Biochemist: The target is a bacterial addiction module antidote protein of the HigA family.

Target sequence: MHIPANRPPTHPGKILKEEFLILMGITQQELANQLKMSYQRISEIVNEKRGISESTALRLAKFFDTSVEFWFNLQRACNLYYAQKKNLKY

Starting nanobody: QVQLQESGGGLVQAGGSLRLSCAASGRTDDNRIMGWFRQAPGKEREFVAAVILSNGKTYNADSVKGRFTISRDNAKNTVSLQMNSLKPEDTAVYYCAALSVSYGSGDYERYWGQGTQVTVSS

Structural biologist: The structures and the effects of each replacement are inferred by computation, not measured.

Biochemist: Numbering each chain sequentially, judge the nanobody candidate with A50->R and Y108->H: does binding drop?

Structural biologist: Yes, predicted binding drops sharply. Originally, A50 in CDR2 sits against target M24, and Y108 in CDR3 against target I15, E19 and F70. The candidate has no reliable placement. Arginine may crowd the methionine, and histidine offers less hydrophobic surface, but either could be responsible. The starting design remains our template.

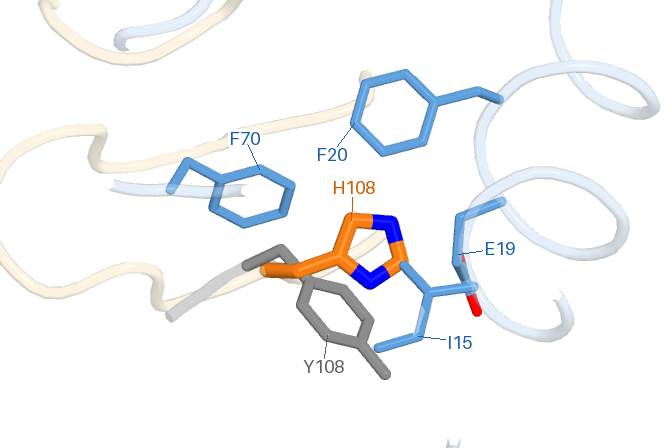
Y108->H overlaid on the template's pose, with the old side chain gray, the new one orange and target I15, E19, F20 and F70 blue. Only one of the repeated predictions is pictured each time, with dashes for its possible hydrogen bonds; the text follows the consensus of the predictions, so the two can differ.

Biochemist: Do T58->S and Y103->P tend to improve or spoil binding?

Structural biologist: They improve it in the prediction, and both enter the template. Position 58 in CDR2 makes no stable contact either way. In CDR3, Y103 rests on target S67, which proline only grazes. These contacts don't explain the gain.

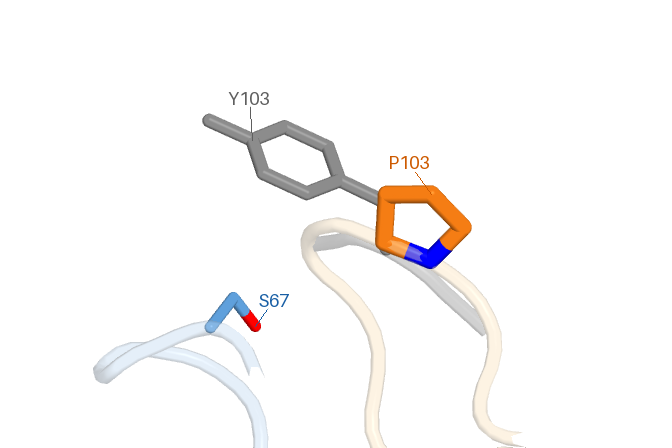
Y103->P beside target S67.

Biochemist: What would you anticipate from R32->Y, V101->A and Y108->F?

Structural biologist: A large predicted decline. R32 in CDR1 hydrogen-bonds to the backbone of target D65, a residue tyrosine hardly reaches. In CDR3, alanine gives up valine's contacts with target F20, T66 and F70, while F108 keeps F70 but trades I15 and E19 for F20. Binder S54 also loses its packing against target D65, and binder G104 its backbone hydrogen bond to target S67. No single replacement can be blamed.

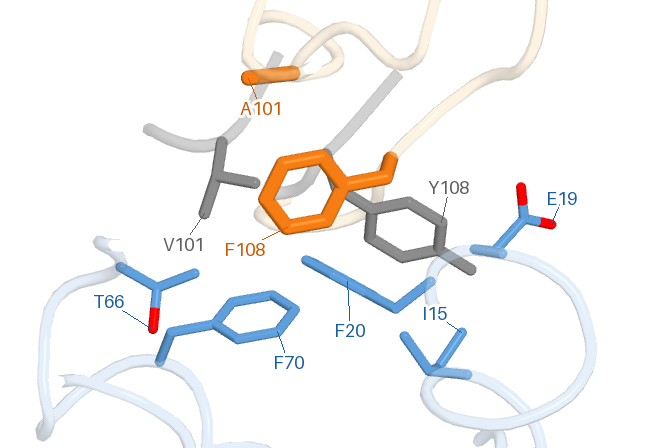
Y108->F and V101->A with target I15, E19, F20, T66 and F70.

Biochemist: Predict the consequence of R32->N for target engagement.

Structural biologist: Probably no change, so the template keeps arginine. Asparagine preserves the hydrogen bond to the target backbone at D65 and adds one at F64, while binder I33 gains target F20. A neutral hydrogen-bonding side chain apparently suffices here.

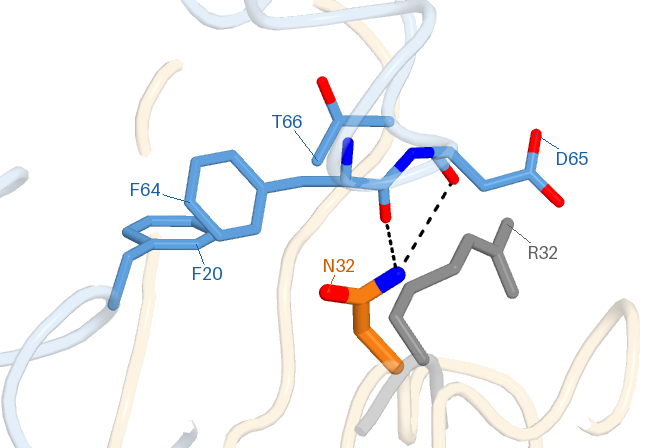
R32->N with target F20, F64, D65 and T66.

Biochemist: Do L99->S and Y108->D make this a weaker binder?

Structural biologist: Yes, it is predicted to be much weaker. L99 in CDR3 lies against target E19, F20 and L23, and Y108 covers I15, E19 and F70; the candidate finds no dependable pose. Both replacements remove hydrophobic surface, and aspartate may also repel target E19.

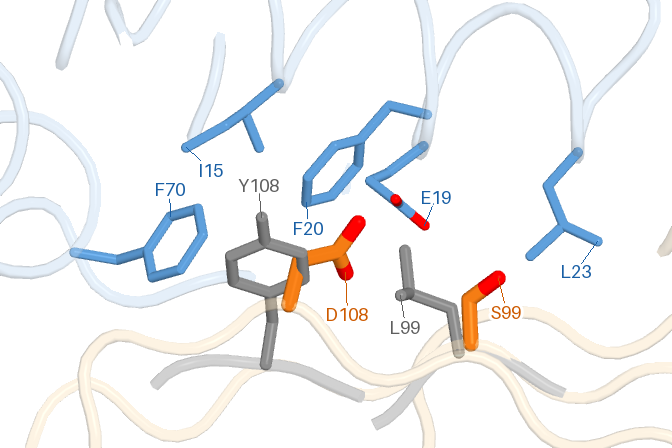
Y108->D and L99->S overlaid on the template's pose, with target I15, E19, F20, L23 and F70.

Biochemist: Characterise the binding outcome of R32->F.

Structural biologist: Severely impaired in the prediction, with no convincing placement. Arginine and asparagine both hydrogen-bond to the target backbone at D65, which a phenylalanine side chain cannot do. I infer that this spot favors a well-placed polar group over an aromatic ring.

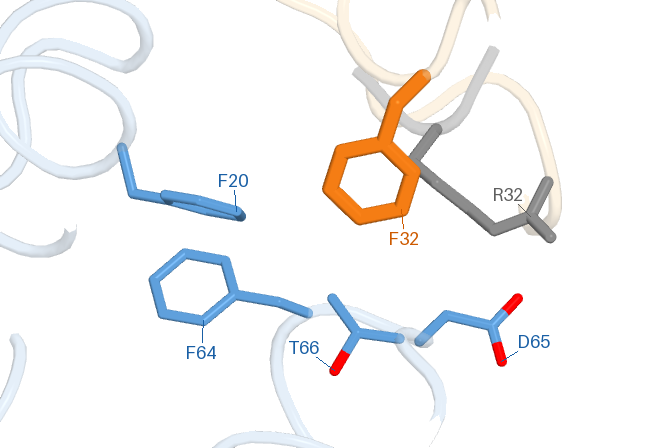
R32->F with target F20, F64, D65 and T66.

Biochemist: Judge S102->G: does binding drop?

Structural biologist: No, predicted binding climbs, and glycine joins the template. Neither residue at this CDR3 position holds a target contact, and two hydrogen bonds disappear: binder S54 to target D65, and binder G104 to target S67. Glycine might ease the loop's geometry, but the contacts offer no explanation.

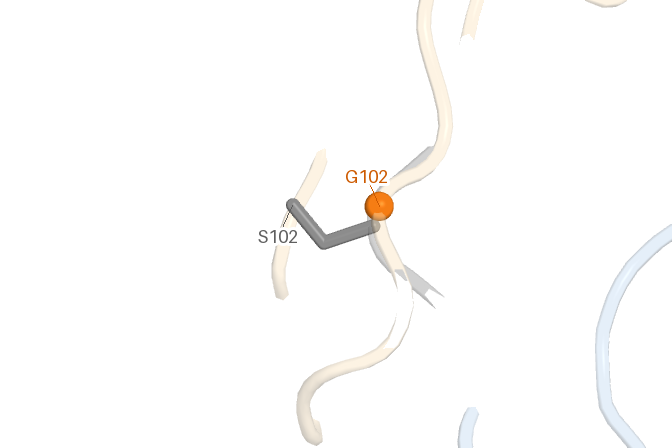
S102->G, with no target residue close enough to draw.

Biochemist: Does I33->E tend to improve or spoil binding?

Structural biologist: It is expected to spoil it badly. I33 in CDR1 nestles against target L23, M24 and F64, whereas the glutamate candidate cannot be placed reliably. Burying a charge among those hydrophobic residues is probably costly.

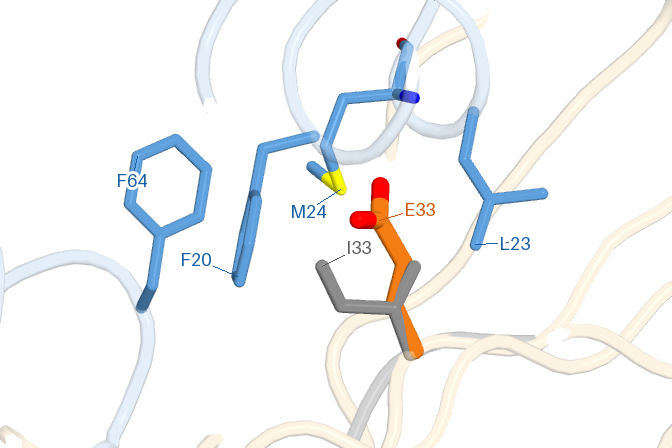
I33->E overlaid on the template's pose, with target F20, L23, M24 and F64.

Biochemist: What outcome would you anticipate for I52->P with D107->E?

Structural biologist: A decline in modelled binding. Position 52 in CDR2 still meets target M24, and 107 in CDR3 still skims target F70, but binder R32 stops packing against target D65. Proline may distort CDR2, though the two replacements aren't separated.

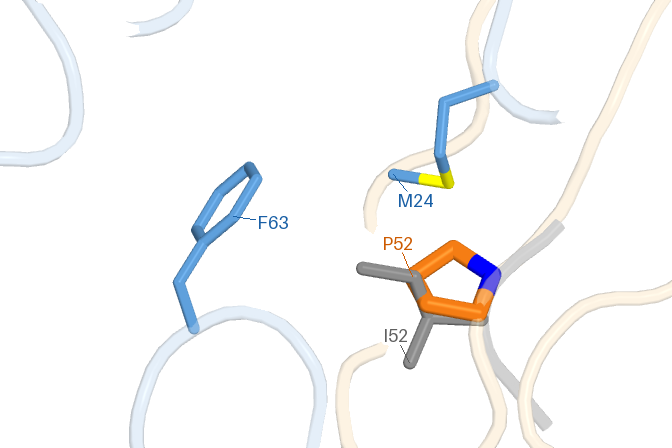
I52->P with target M24 and F63.

Biochemist: Predict what Y108->G does to engagement.

Structural biologist: Probably far weaker engagement. Tyrosine's packing against target I15, E19 and F70 shrinks to a glancing touch on F70. Binder I33 gains target F20 and binder S54 regains its hydrogen bond to target D65, but these apparently cannot make up for the ring.

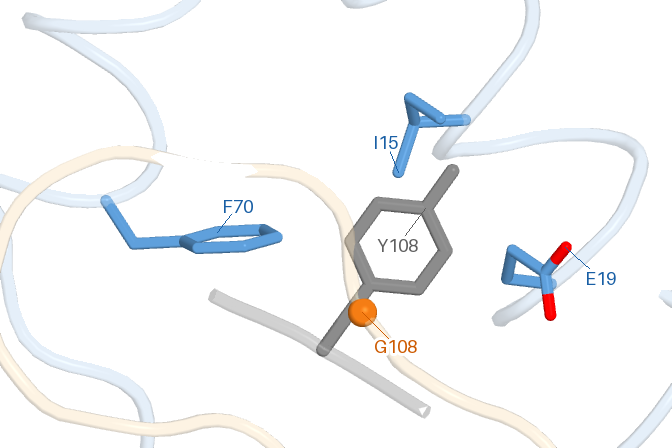
Y108->G with target I15, E19 and F70.

Biochemist: Do L99->K and R110->P weaken the binder?

Structural biologist: Yes, greatly, by prediction, leaving no trustworthy pose. In the template, R110 in CDR3 forms a salt bridge with target E19 and a hydrogen bond to the backbone of target E18. Proline can supply neither, and lysine puts a charge where leucine meets target F20 and L23. Both may contribute.

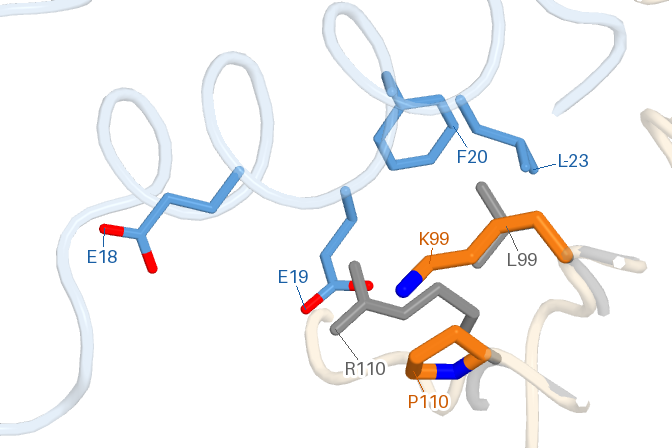
L99->K and R110->P overlaid on the template's pose, with target E18, E19, F20 and L23.

Biochemist: Characterise the outcome of S105->T.

Structural biologist: Essentially unchanged predicted binding, so the template keeps serine. Either residue at this CDR3 position leans on target N73, and the extra methyl seems to add little.

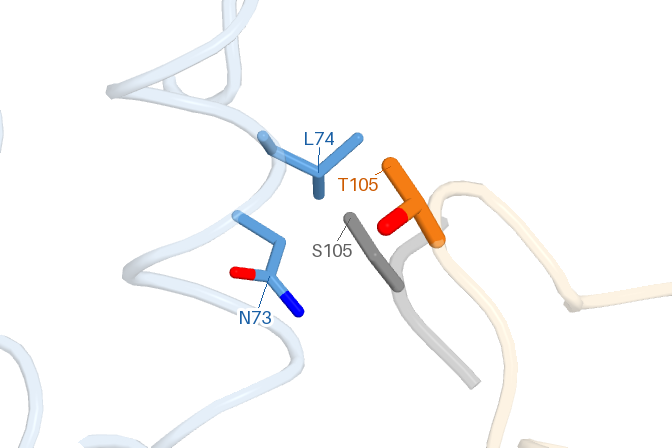
S105->T with target N73 and L74.

Biochemist: Judge R110->F: does binding drop?

Structural biologist: Yes, computed binding drops steeply. Phenylalanine reaches target L23 but forfeits the E19 salt bridge and E18 backbone hydrogen bond. Binder F47 also gains target L23, while binder R32 loses a salt bridge to target D65 and binder L99 leaves target E19. Hydrophobic contact seems a poor exchange for arginine's polar bonds.

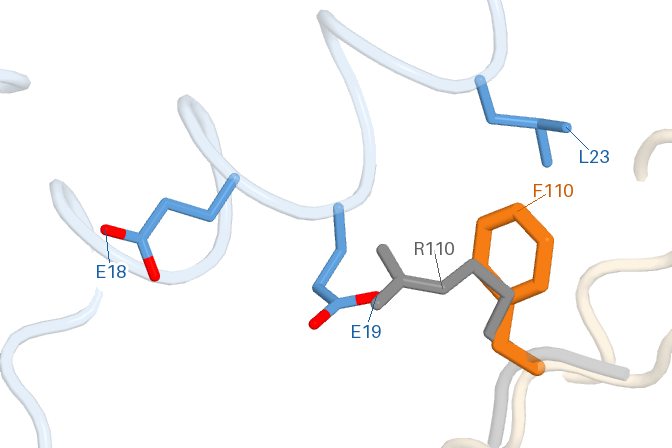
R110->F with target E18, E19 and L23.

Biochemist: Is V101->E likely to improve or spoil binding?

Structural biologist: It is predicted to spoil it severely. Valine fits against target F20, T66 and F70, while the glutamate candidate has no well-defined pose. A carboxylate probably sheds water there without finding enough polar partners.

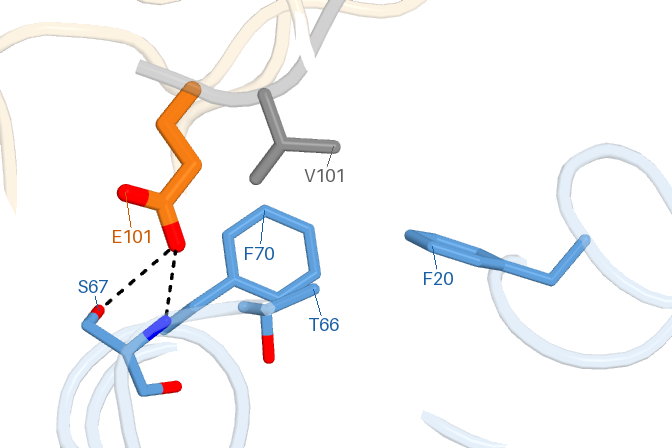
V101->E with target F20, T66, S67 and F70.

Biochemist: What would you anticipate from K57->I, G104->Y and S105->T?

Structural biologist: A predicted improvement, and all three enter the template. In CDR2, K57's hydrogen bond to target Q34 gives way to light isoleucine contacts with M24, Q34 and F63, while binder Y59 gains hydrogen bonds to target E30 and Q34. In CDR3, position 104 loses its faint touch on target F70, and 105 now only brushes target N73. Y59's new bonds may explain the gain. S105->T alone is neutral, but neither other replacement is isolated.

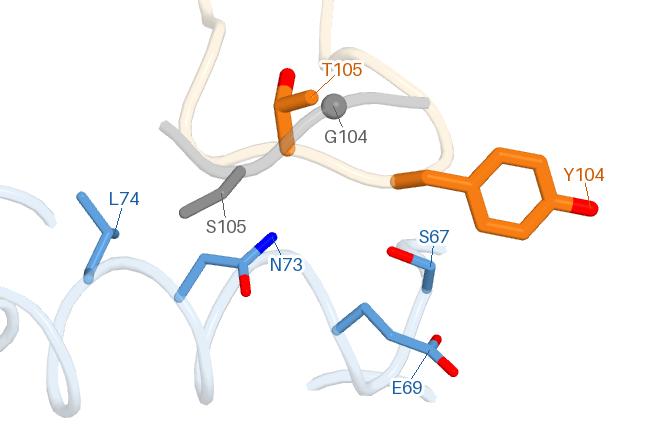
S105->T and G104->Y with target S67, E69, N73 and L74.

Biochemist: Predict the consequence of L99->V with G106->E.

Structural biologist: Probably much weaker engagement. The shorter valine keeps target F20 and L23 but loses E19. In CDR3, glutamate loses glycine's slight contacts with target F70 and L74, although binder I33 gains target F20. Reduced reach at 99 or a disturbed loop at 106 could be responsible.

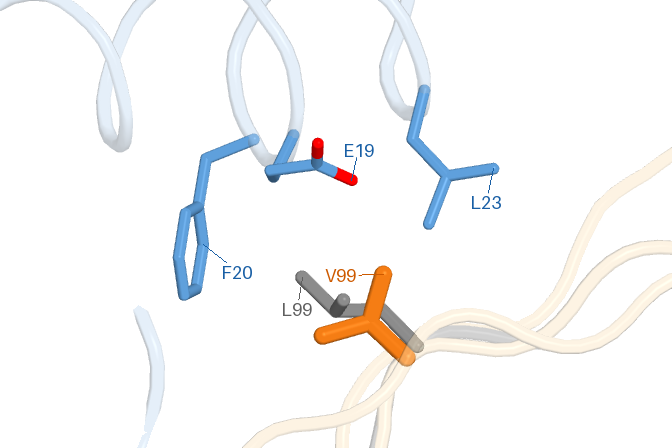
L99->V with target E19, F20 and L23.

Biochemist: Which design comes out best overall?

Structural biologist: The template carrying K57->I, T58->S, S102->G, Y103->P, G104->Y and S105->T. It is predicted to bind far better than the start, with a confidently modelled interface.

Final sequence: QVQLQESGGGLVQAGGSLRLSCAASGRTDDNRIMGWFRQAPGKEREFVAAVILSNGISYNADSVKGRFTISRDNAKNTVSLQMNSLKPEDTAVYYCAALSVGPYTGDYERYWGQGTQVTVSS

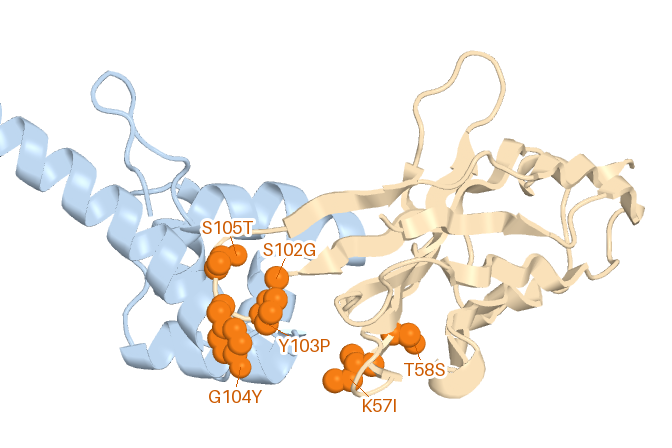
The final complex, with the target pale blue, the binder pale orange and side chains that differ from the start as orange spheres.

Biochemist: What does this target want from a binder?

Structural biologist: The predictions favor a hydrophobic center with polar edges. Binder I33, L99 and V101 supply aliphatic side chains, and Y108 a large ring, to cover target F20, L23, M24 and F70. Binder F37, F47, A50 and I52 extend that cover around target L23 and M24.

At the edges, they favor arginine at binder 110 for target E19, and arginine or asparagine at 32 for the target backbone at D65. Binder Y59 adds hydrogen bonds to target E30 and Q34.

They disfavor charging or shrinking the central side chains, and phenylalanine at 32 or 110. The predicted gains come from peripheral changes in CDR2 and CDR3 that leave the central residues in place.